Mutating a minibinder against a pyridoxamine 5'-phosphate oxidase family protein

The surface this binder covers is made of short helical stretches and an adjoining loop, where acidic, basic and nonpolar groups lie close together. It belongs to the target, a pyridoxamine 5'-phosphate oxidase family protein from Alphaproteobacteria. All structures and binding effects here are computed, and none is measured.

Target sequence: MFLESDVNAALEAAKATIEKTRLCIAATAGDDGVVNARIVQKLSFDDQWSVTFPSDLTSRKTVEVERSGKLTLLFEDDTEAAYATLIGTATVLSDLETKQKYWVEDLNRWFPQGATSENAVIIKLKTERIEVWNMARGITPEPIGLRAAVLERAGDHWQRLA

Starting binder, 88 residues: GLSPPQQLAIYYKGMLEAGVVLTPFEKRALRIIFNYYNELKEELAEAEGKDPERAAKLKAAIERSAEHLIKVIIEFVERDAADQAAAQ

The predicted pose of the binder on its target:
């Protein structure tokens, strides 16, 4: 059984890893149980543990997200010997208002029309499960500290399972 | 009684005086954890006398980090002792 402070310690460790990096790994469900992964650029991370990143409408990752509704994002910080994995459901958002909300200028390199680019979409992860490991902050659950702390969404709060 | 940071100093000194031979992994682990611990102390020095709520949170985090370091040091000392016994 975990105390509220144990839950908060794990959440803070995960937040530190996520907030440090602009890039992360996005894993999507492919055919025949295959998992496909690539680097994506994090555009936002909010207090509801949602993450957004840009994508091309016709890319394999976008097609796979539309098909499965599932997404995993992995963040890494070598300086703390840490990772955080966000797992949940995702939506592909193509409306102009959403694209303008999250748009950053360096995306214009890939999307020359900016947020109005027809092939630009925003993928938004709604996080349902967090897995976190952090040597510096002591989030290294038994046995031997090889397994991640695990949190799952429970209504408007997080419950720690490991 | 001694605070966790004061206890940490004793355990760390004891490890050094006993001549414990750390593995490369153990050296890296202590460096990473001590770096975090020291960063908290620097943040506390900046917050103290200016932001009482932040200072209180940092003091608690420093104590938790010191307790973590003590546990890790004990584990590494015990591993080294076991290795020395097996080598005889």
């Amino acid at each position: 059984m975990f105390l509220e402070s144990d839950v908060n310690a794990a959440l803070e460790a995960a937040k530190a890893t996520i907030e440090k990096t602009r890039l992360c790994i996005a894993a999507t469900a492919g055919d025949d149980g295959v998992v496909n992964a690539r680097i994506v650029q994090k555009l936002s991370f909010d207090d509801q543990w949602s993450v957004t990143f840009p994508s091309d409408l016709t890319s394999r990752k976008t097609v796979e997200v539309e098909r499965s509704g599932k997404l995993t994002l992995l963040f890494e910080d070598d300086t703390e010997a840490a990772y955080a994995t966000l797992i949940g459901t995702a939506t592909v958002l193509s409306d102009l208002e959403t694209k303008q909300k999250y748009w950053v200028e360096d995306l214009n390199r890939w999307f020359p029309q900016g947020a109005t680019s027809e092939n630009a979409v925003i993928i938004k992860l709604k996080t349902e499960r967090i897995e976190v490991w952090n040597m510096a902050r002591g989030i290294t659950p038994e046995p031997i500290g090889l397994r991640a702390a695990v949190l799952e969404r429970a209504g408007d709060h997080w419950q720690r399972l490991a | 009684g001694l605070s966790p940071p004061q206890q940490l100093a004793i355990y760390y000194k004891g490890m050094l005086e006993a001549g414990v031979v750390l593995t490369p992994f153990e050296k890296r682990a202590l460096r990473i954890i001590f770096n975090y611990y020291n960063e908290l102390k620097e943040e506390l020095a900046e917050a103290e006398g200016k932001d009482p709520e932040r200072a209180a949170k940092l003091k608690a985090a420093i104590e938790r980090s010191a307790e973590h370091l003590i546990k890790v040091i004990i584990e590494f000392v015990e591993r080294d002792a076991a290795d020395q016994a097996a080598a005889q």

At the start, the binder's second helix does most of the touching. Its Phe25, Ala29 and Ile33 gather around target Met135, and Arg28 forms a salt bridge with target Asp78. Ile32 rests against target Glu80 and Ala136, and Tyr36 against target Ala136 and Arg137. From the third helix, His68 meets target Gly138.

Each round mutates the parent, meaning the best design so far. Mutations are always in the binder, and target residues are marked as such.

1. Problem: Which way does affinity move with isoleucine 32 to glutamate, isoleucine 33 to phenylalanine and histidine 68 to serine? Solution: Sharply downward, by prediction. The variant cannot be placed reliably on the target, so explanations rest on the parent's contacts. Glu32 would bring a negative charge up to target Glu80, Phe33 may crowd target Met135, and Ser68 may fall short of target Gly138.

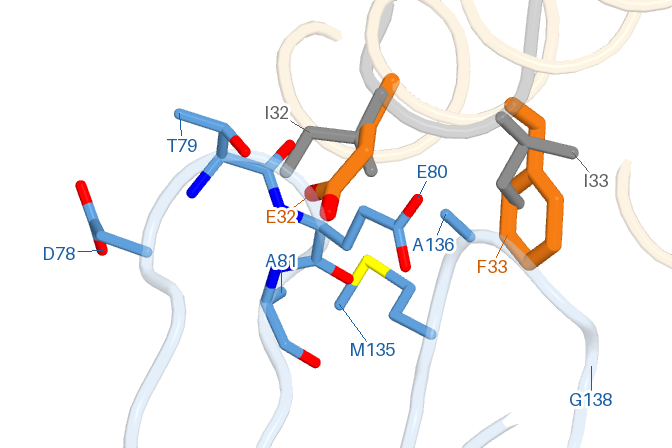
Glu32 and Phe33 on the parent's pose near target Glu80, Met135 and Ala136, with old side chains gray, new ones orange and target residues blue. In every panel, a dashed line is a polar contact in that particular model; the text follows the consensus of the predictions, so the two can differ.

2. Problem: How would arginine 28 to glutamate, alanine 29 to glutamate and tyrosine 36 to leucine change the interaction? Solution: They are predicted to weaken it greatly. No trustworthy complex emerges. Attraction to target Asp78 would become repulsion, a charge would sit against nonpolar target Met135, and the ring covering target Ala136 and Arg137 is gone.

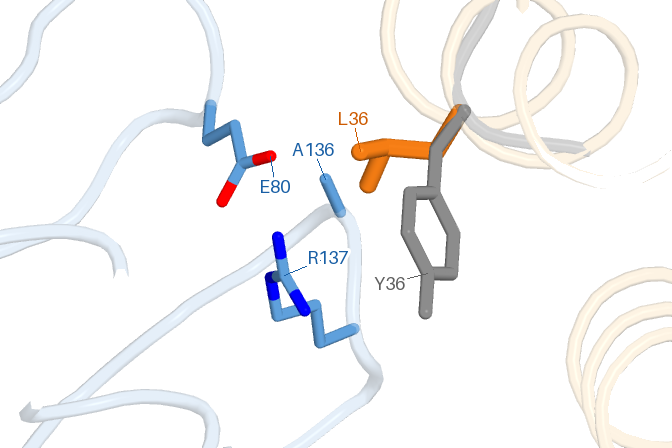
Leu36, overlaid on the parent's pose, with target Glu80, Ala136 and Arg137.

3. Problem: Do phenylalanine 25 to leucine, arginine 28 to phenylalanine and histidine 68 to phenylalanine reduce binding? Solution: Yes, predicted binding falls steeply. The binder's position becomes uncertain. Phe28 cannot pair with target Asp78, Leu25 offers target Met135 less surface, and Phe68 puts a purely nonpolar ring beside target Gly138. Any of these could contribute.

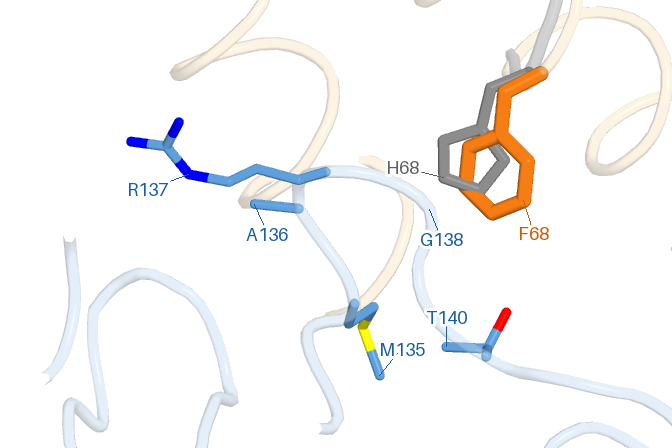
Phe68 on the parent's pose beside target Met135, Gly138 and Thr140.

4. Problem: Should we expect alanine 29 to tyrosine, isoleucine 32 to leucine and histidine 68 to tyrosine to leave binding intact, or change it? Solution: Expect a large change for the worse. The model finds no dependable placement. Ala29 already touches target Met135, so a tyrosine may not fit, and leucine branches differently from isoleucine against target Glu80 and Ala136.

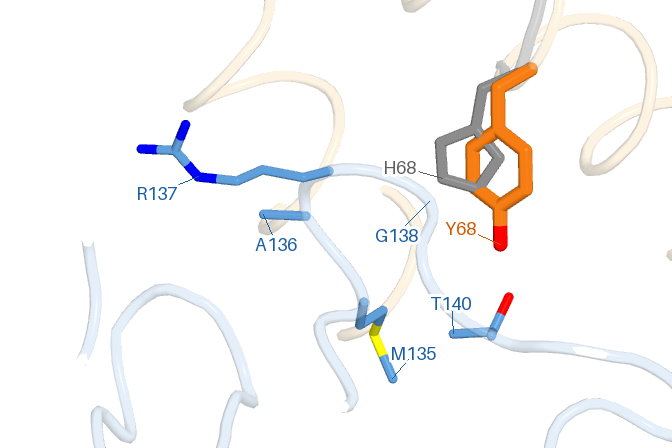
Tyr68, placed on the parent's pose, near target Arg137, Gly138 and Thr140.

5. Problem: Imagine the parent with arginine 28 to valine, alanine 29 to glycine and histidine 68 to tyrosine. How does its affinity compare? Solution: Computed affinity is far lower. The docking is unresolved. Valine gives up the salt bridge to target Asp78, while glycine removes the methyl group touching target Met135 and tends to loosen a helix.

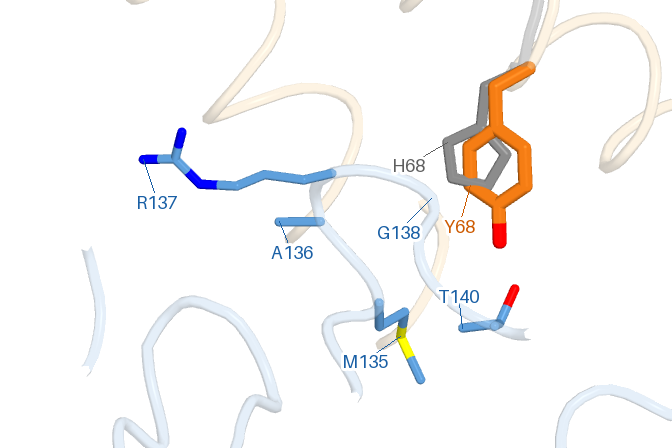
Tyr68 superimposed on the parent's pose by target Met135, Gly138 and Thr140.

6. Problem: Would phenylalanine 25 to glutamine, arginine 28 to tyrosine and histidine 68 to valine disrupt binding? Solution: Yes, severely, in the prediction. No arrangement of the pair is convincing. Polar glutamine is probably a poor partner for target Met135, tyrosine lacks the charge that suits target Asp78, and valine has less reach toward target Gly138.

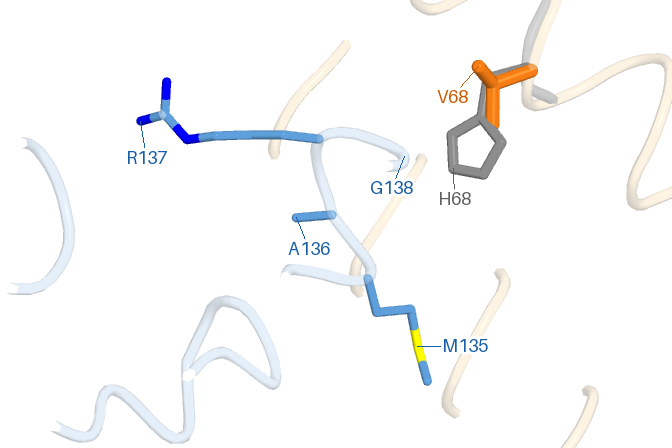
Val68 on the parent's pose with target Met135 through Gly138.

7. Problem: Where does affinity go with alanine 29 to histidine, isoleucine 33 to arginine and histidine 68 to arginine? Solution: Far downward, as modelled. The binder finds no clear seat. Nonpolar neighbors of target Met135 become larger and polar, and the added positive charges may sit badly near target Arg137.

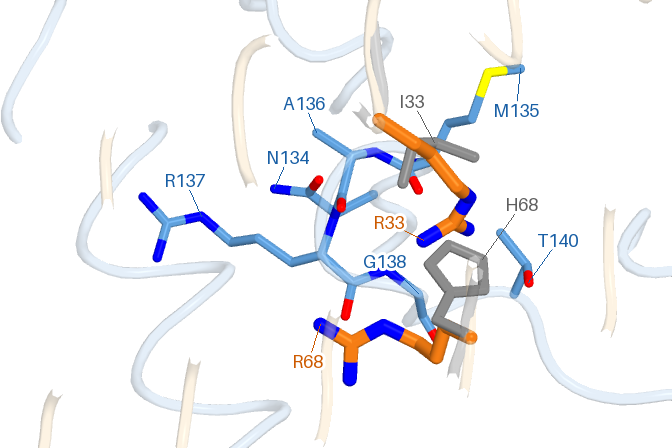
Arg33 and Arg68, laid onto the parent's pose, around target Met135, Arg137 and Gly138.

8. Problem: What would arginine 28 to alanine, histidine 68 to tyrosine and lysine 71 to tyrosine do to the interaction? Solution: They are expected to weaken it greatly. The complex is too uncertain to read. Lys71 only grazes target Glu142 in the parent, so losing the salt bridge from Arg28 to target Asp78 is the more obvious suspect, though it is not tested alone.

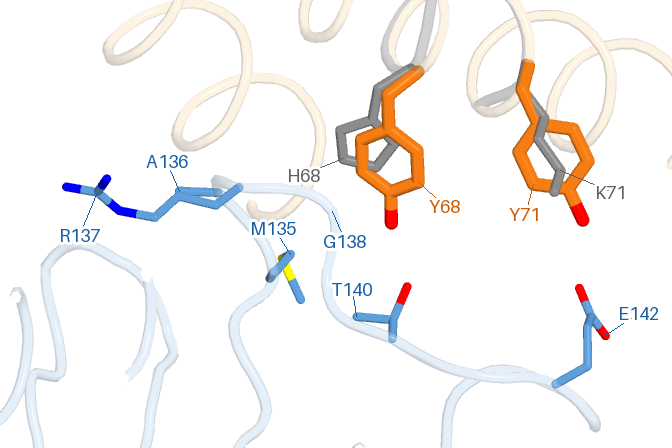
Tyr68 and Tyr71 on the parent's pose near target Gly138, Thr140 and Glu142.

9. Problem: Do glycine 1 to serine, isoleucine 32 to valine and glutamate 75 to valine reduce binding? Solution: No, they increase predicted binding, and this variant becomes the parent. Val32 keeps target Glu80 and Ala136 and adds target Ala81 and Met135, suggesting that a smaller side chain lets the helix settle closer. Val75 lies against target Pro143, where glutamate had no lasting contact, and Ser1 stays clear of the target. Phe25 now reaches target Ile144, while Arg28 and His68 hydrogen bond to the backbones of target Asp78 and Pro143, respectively. Either valine, or both, may be responsible.

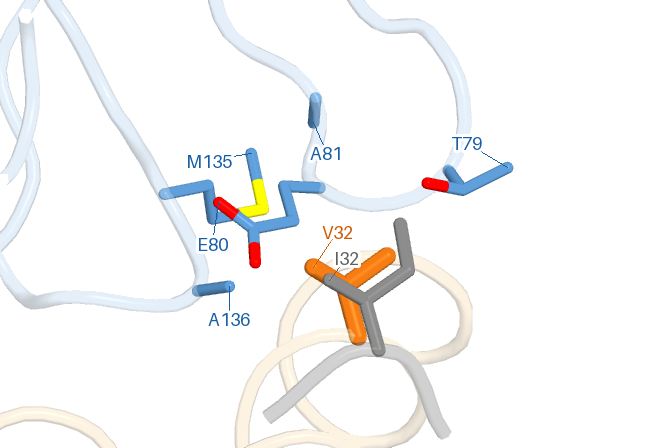
Val32 among target Glu80, Ala81, Met135 and Ala136.

10. Problem: Should proline 4 to lysine, alanine 9 to proline and leucine 69 to serine leave binding intact, or change it? Solution: They change it for the better, by prediction, and are carried into a new parent. None of these positions holds a steady contact before or after, so the contacts give no direct explanation. The binder may shift a little: Arg28 gains contact with target Ala81, and the His68 hydrogen bond moves from the backbone of target Pro143 to that of target Met135.

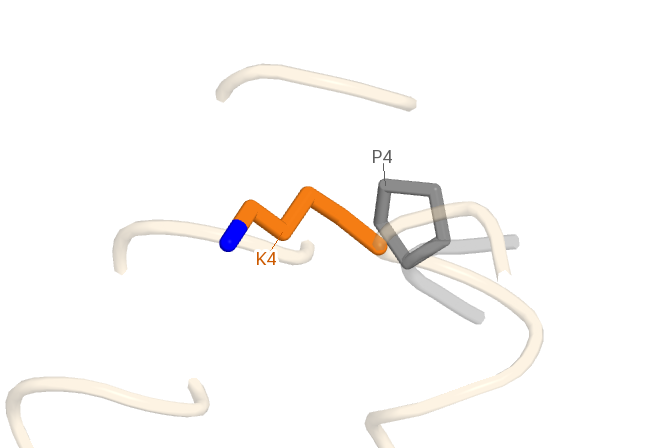
Lys4, with no target residue near enough to draw.

11. Problem: Picture the parent with alanine 56 to valine, lysine 57 to glutamate and histidine 68 to tyrosine. How does its affinity compare? Solution: Predicted affinity is roughly unchanged, and the parent stays. Positions 56 and 57 remain off the interface. Tyr68 still rests on target Gly138 and trades the hydrogen bond to the target Met135 backbone for one to target Thr140. This apparently even exchange suggests that Tyr68 need not be the cause of the losses in rounds 4, 5 and 8, although the parent there differs.

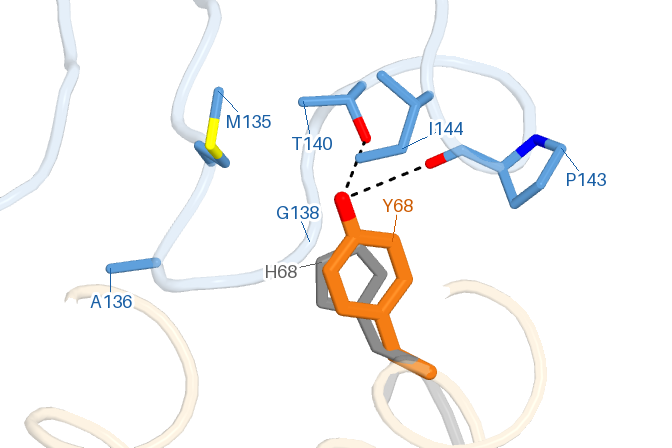
Tyr68 beside target Met135, Gly138 and Thr140.

12. Problem: Would arginine 28 to lysine, isoleucine 33 to methionine and valine 72 to isoleucine disrupt binding? Solution: Yes, modelled binding is weaker. Lys28 keeps the salt bridge to target Asp78 but loses the backbone hydrogen bond and the contact with target Ala81, so arginine seems to supply more than charge. Met33 and Ile72 still meet target Met135 and Ile144, respectively. Val32 picks up target Ala81, but His68 loses its hydrogen bond and Phe76 leaves target Ile144.

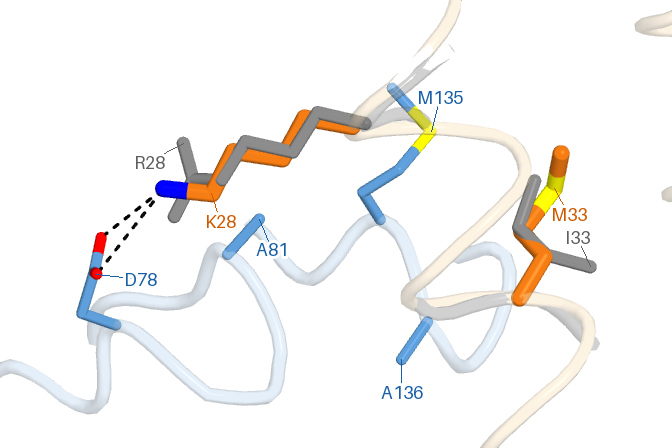
Lys28 and Met33 with target Asp78, Ala81 and Met135.

13. Problem: Which way does affinity move with alanine 29 to valine, tyrosine 36 to leucine and lysine 71 to asparagine? Solution: Steeply downward, in the model. No reliable binding mode remains. Even valine may be too bulky against target Met135, and leucine lacks the flat ring that lies on target Ala136 and Arg137. Lys71 merely brushes target Pro143, so it probably matters less.

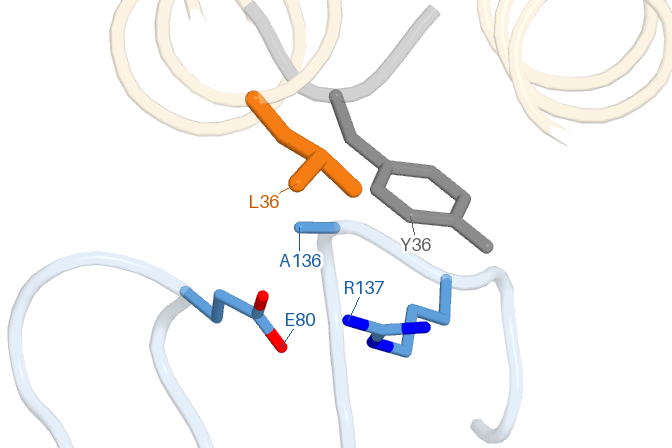
Leu36 near target Glu80, Ala136 and Arg137.

14. Problem: How would valine 32 to isoleucine, isoleucine 33 to methionine and alanine 61 to lysine change the interaction? Solution: They weaken it greatly, by prediction. Ile32 keeps target Glu80 and Ala136 but loses target Met135, which Met33 still touches. Phe25 also loses target Met135, Arg28 loses target Ala81 and Phe76 loses target Ile144, as though the larger residues prop the interface open. This happens despite a new salt bridge from Lys61 to target Glu12.

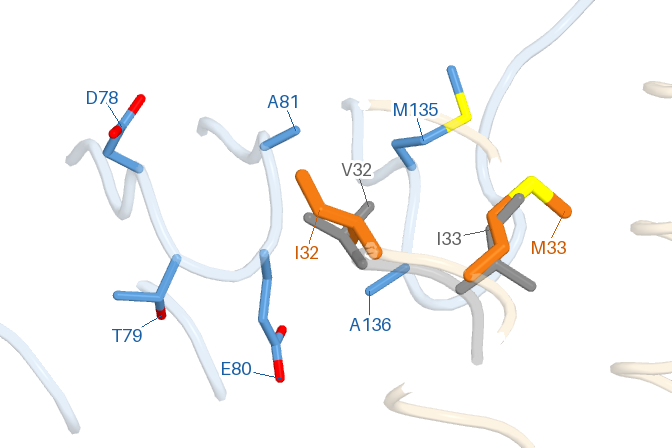
Ile32 and Met33 facing target Glu80, Met135 and Ala136.

15. Problem: Do phenylalanine 25 to leucine, valine 32 to leucine and phenylalanine 76 to glutamine reduce binding? Solution: Yes, computed binding drops heavily. The binder's placement is in doubt. Both replaced rings lie against target Ile144 in the parent, and Phe25 also covers target Met135, so nonpolar surface is probably lost. Leucine may also overfill the space that suits Val32.

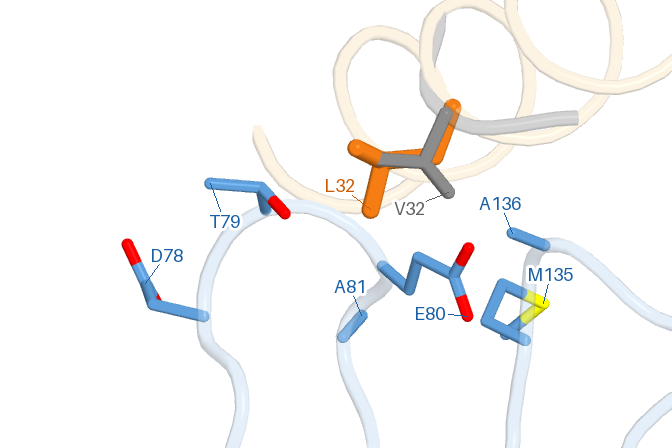
Leu32, overlaid on the parent's pose, near target Glu80, Met135 and Ala136.

16. Problem: Should we expect isoleucine 33 to valine, tyrosine 36 to methionine and lysine 71 to arginine to preserve binding, or change it? Solution: Expect a change, much for the worse. The contacts do not explain it. Val33 retains target Met135, Met36 retains target Ala136 and Arg137, and position 71 shifts its faint touch from target Pro143 to Glu142. Phe25 even gains target Trp133, and Val32 gains target Ala81. Keeping the same neighbors may not mean fitting them equally well.

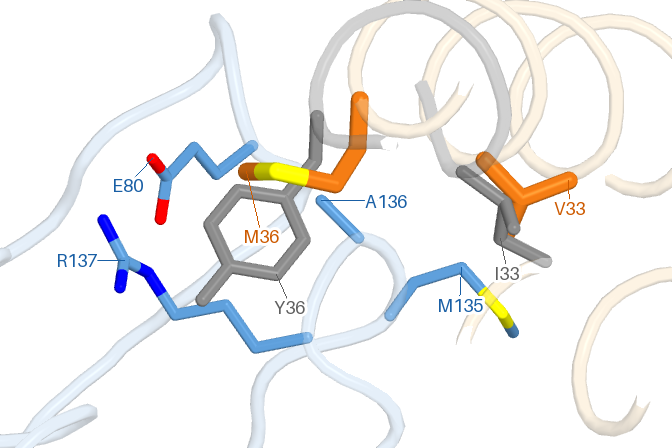
Met36 and Val33 against target Met135, Ala136 and Arg137.

17. Problem: Imagine the parent with leucine 16 to lysine, phenylalanine 25 to tyrosine and alanine 61 to lysine. How does its affinity compare? Solution: Predicted affinity is higher, and this becomes the parent. Lys61 pairs with target Glu12, where alanine had no steady contact. Tyr25 only skims target Trp133, Met135 and Ile144, whereas phenylalanine sat firmly on the latter two, and Lys16 stays off the interface. The salt bridge is a plausible contributor, but round 14 shows that it does not guarantee a gain.

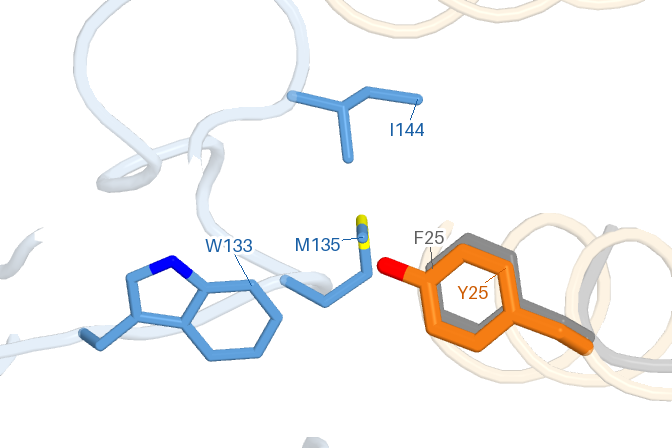
Tyr25 beside target Trp133, Met135 and Ile144.

18. Problem: Would tyrosine 36 to serine, histidine 68 to arginine and phenylalanine 76 to tryptophan disrupt binding? Solution: Yes, the predicted loss is large. The model cannot settle on a complex. Serine is probably too small to cover target Ala136 and Arg137, arginine may not reproduce the histidine's bond to the target Met135 backbone, and tryptophan may crowd target Ile144.

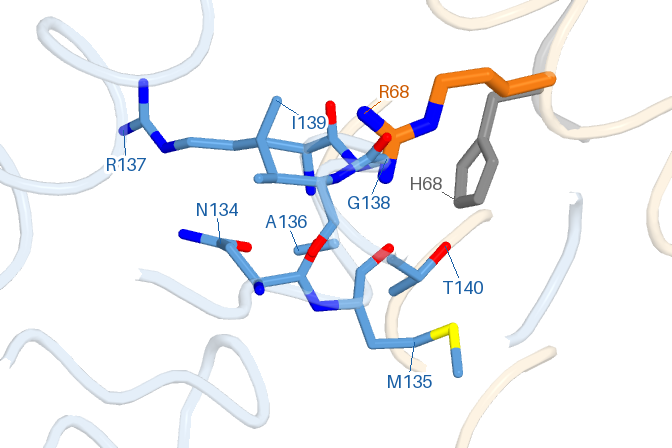
Arg68 on the parent's pose near target Met135, Arg137 and Gly138.

The best design is that of round 17, which also carries the mutations of rounds 9 and 10. Its predicted binding is far better than that of the starting binder, and its interface is modelled with confidence.

Final sequence: SLSKPQQLPIYYKGMKEAGVVLTPYEKRALRVIFNYYNELKEELAEAEGKDPERAAKLKAKIERSAEHSIKVIIVFVERDAADQAAAQ

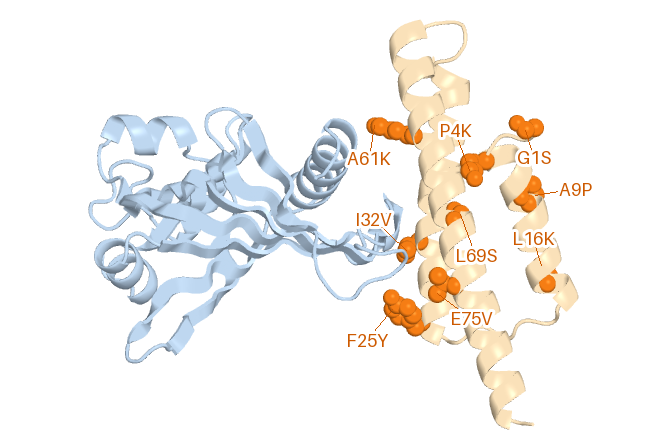
The final complex, with the target pale blue, the binder pale orange and side chains that differ from the start as orange spheres.

Because mutations come in groups, what this target wants is inferred from patterns. The predictions favor a close nonpolar fit around target Met135, with alanine at binder position 29, valine at 32 and isoleucine at 33. They favor arginine at 28 for the side chain and backbone of target Asp78, and tyrosine at 36 over target Ala136 and Arg137. Position 25 appears to need an aromatic ring.

On the binder's third helix, they favor Val72 and Phe76 against target Ile144, Val75 against target Pro143, and Lys61 opposite target Glu12. Position 68, beside target Gly138, suits a ring that can hydrogen bond, either histidine or tyrosine.

The predictions argue against bulk or charge around target Met135, glycine at 29, replacing Arg28 even with lysine, and removing the ring at 36. Acidic side chains facing target Asp78 or Glu80 also look unfavorable. The binder's Glu39 still lies close to target Glu80, a possible repulsion that remains untested.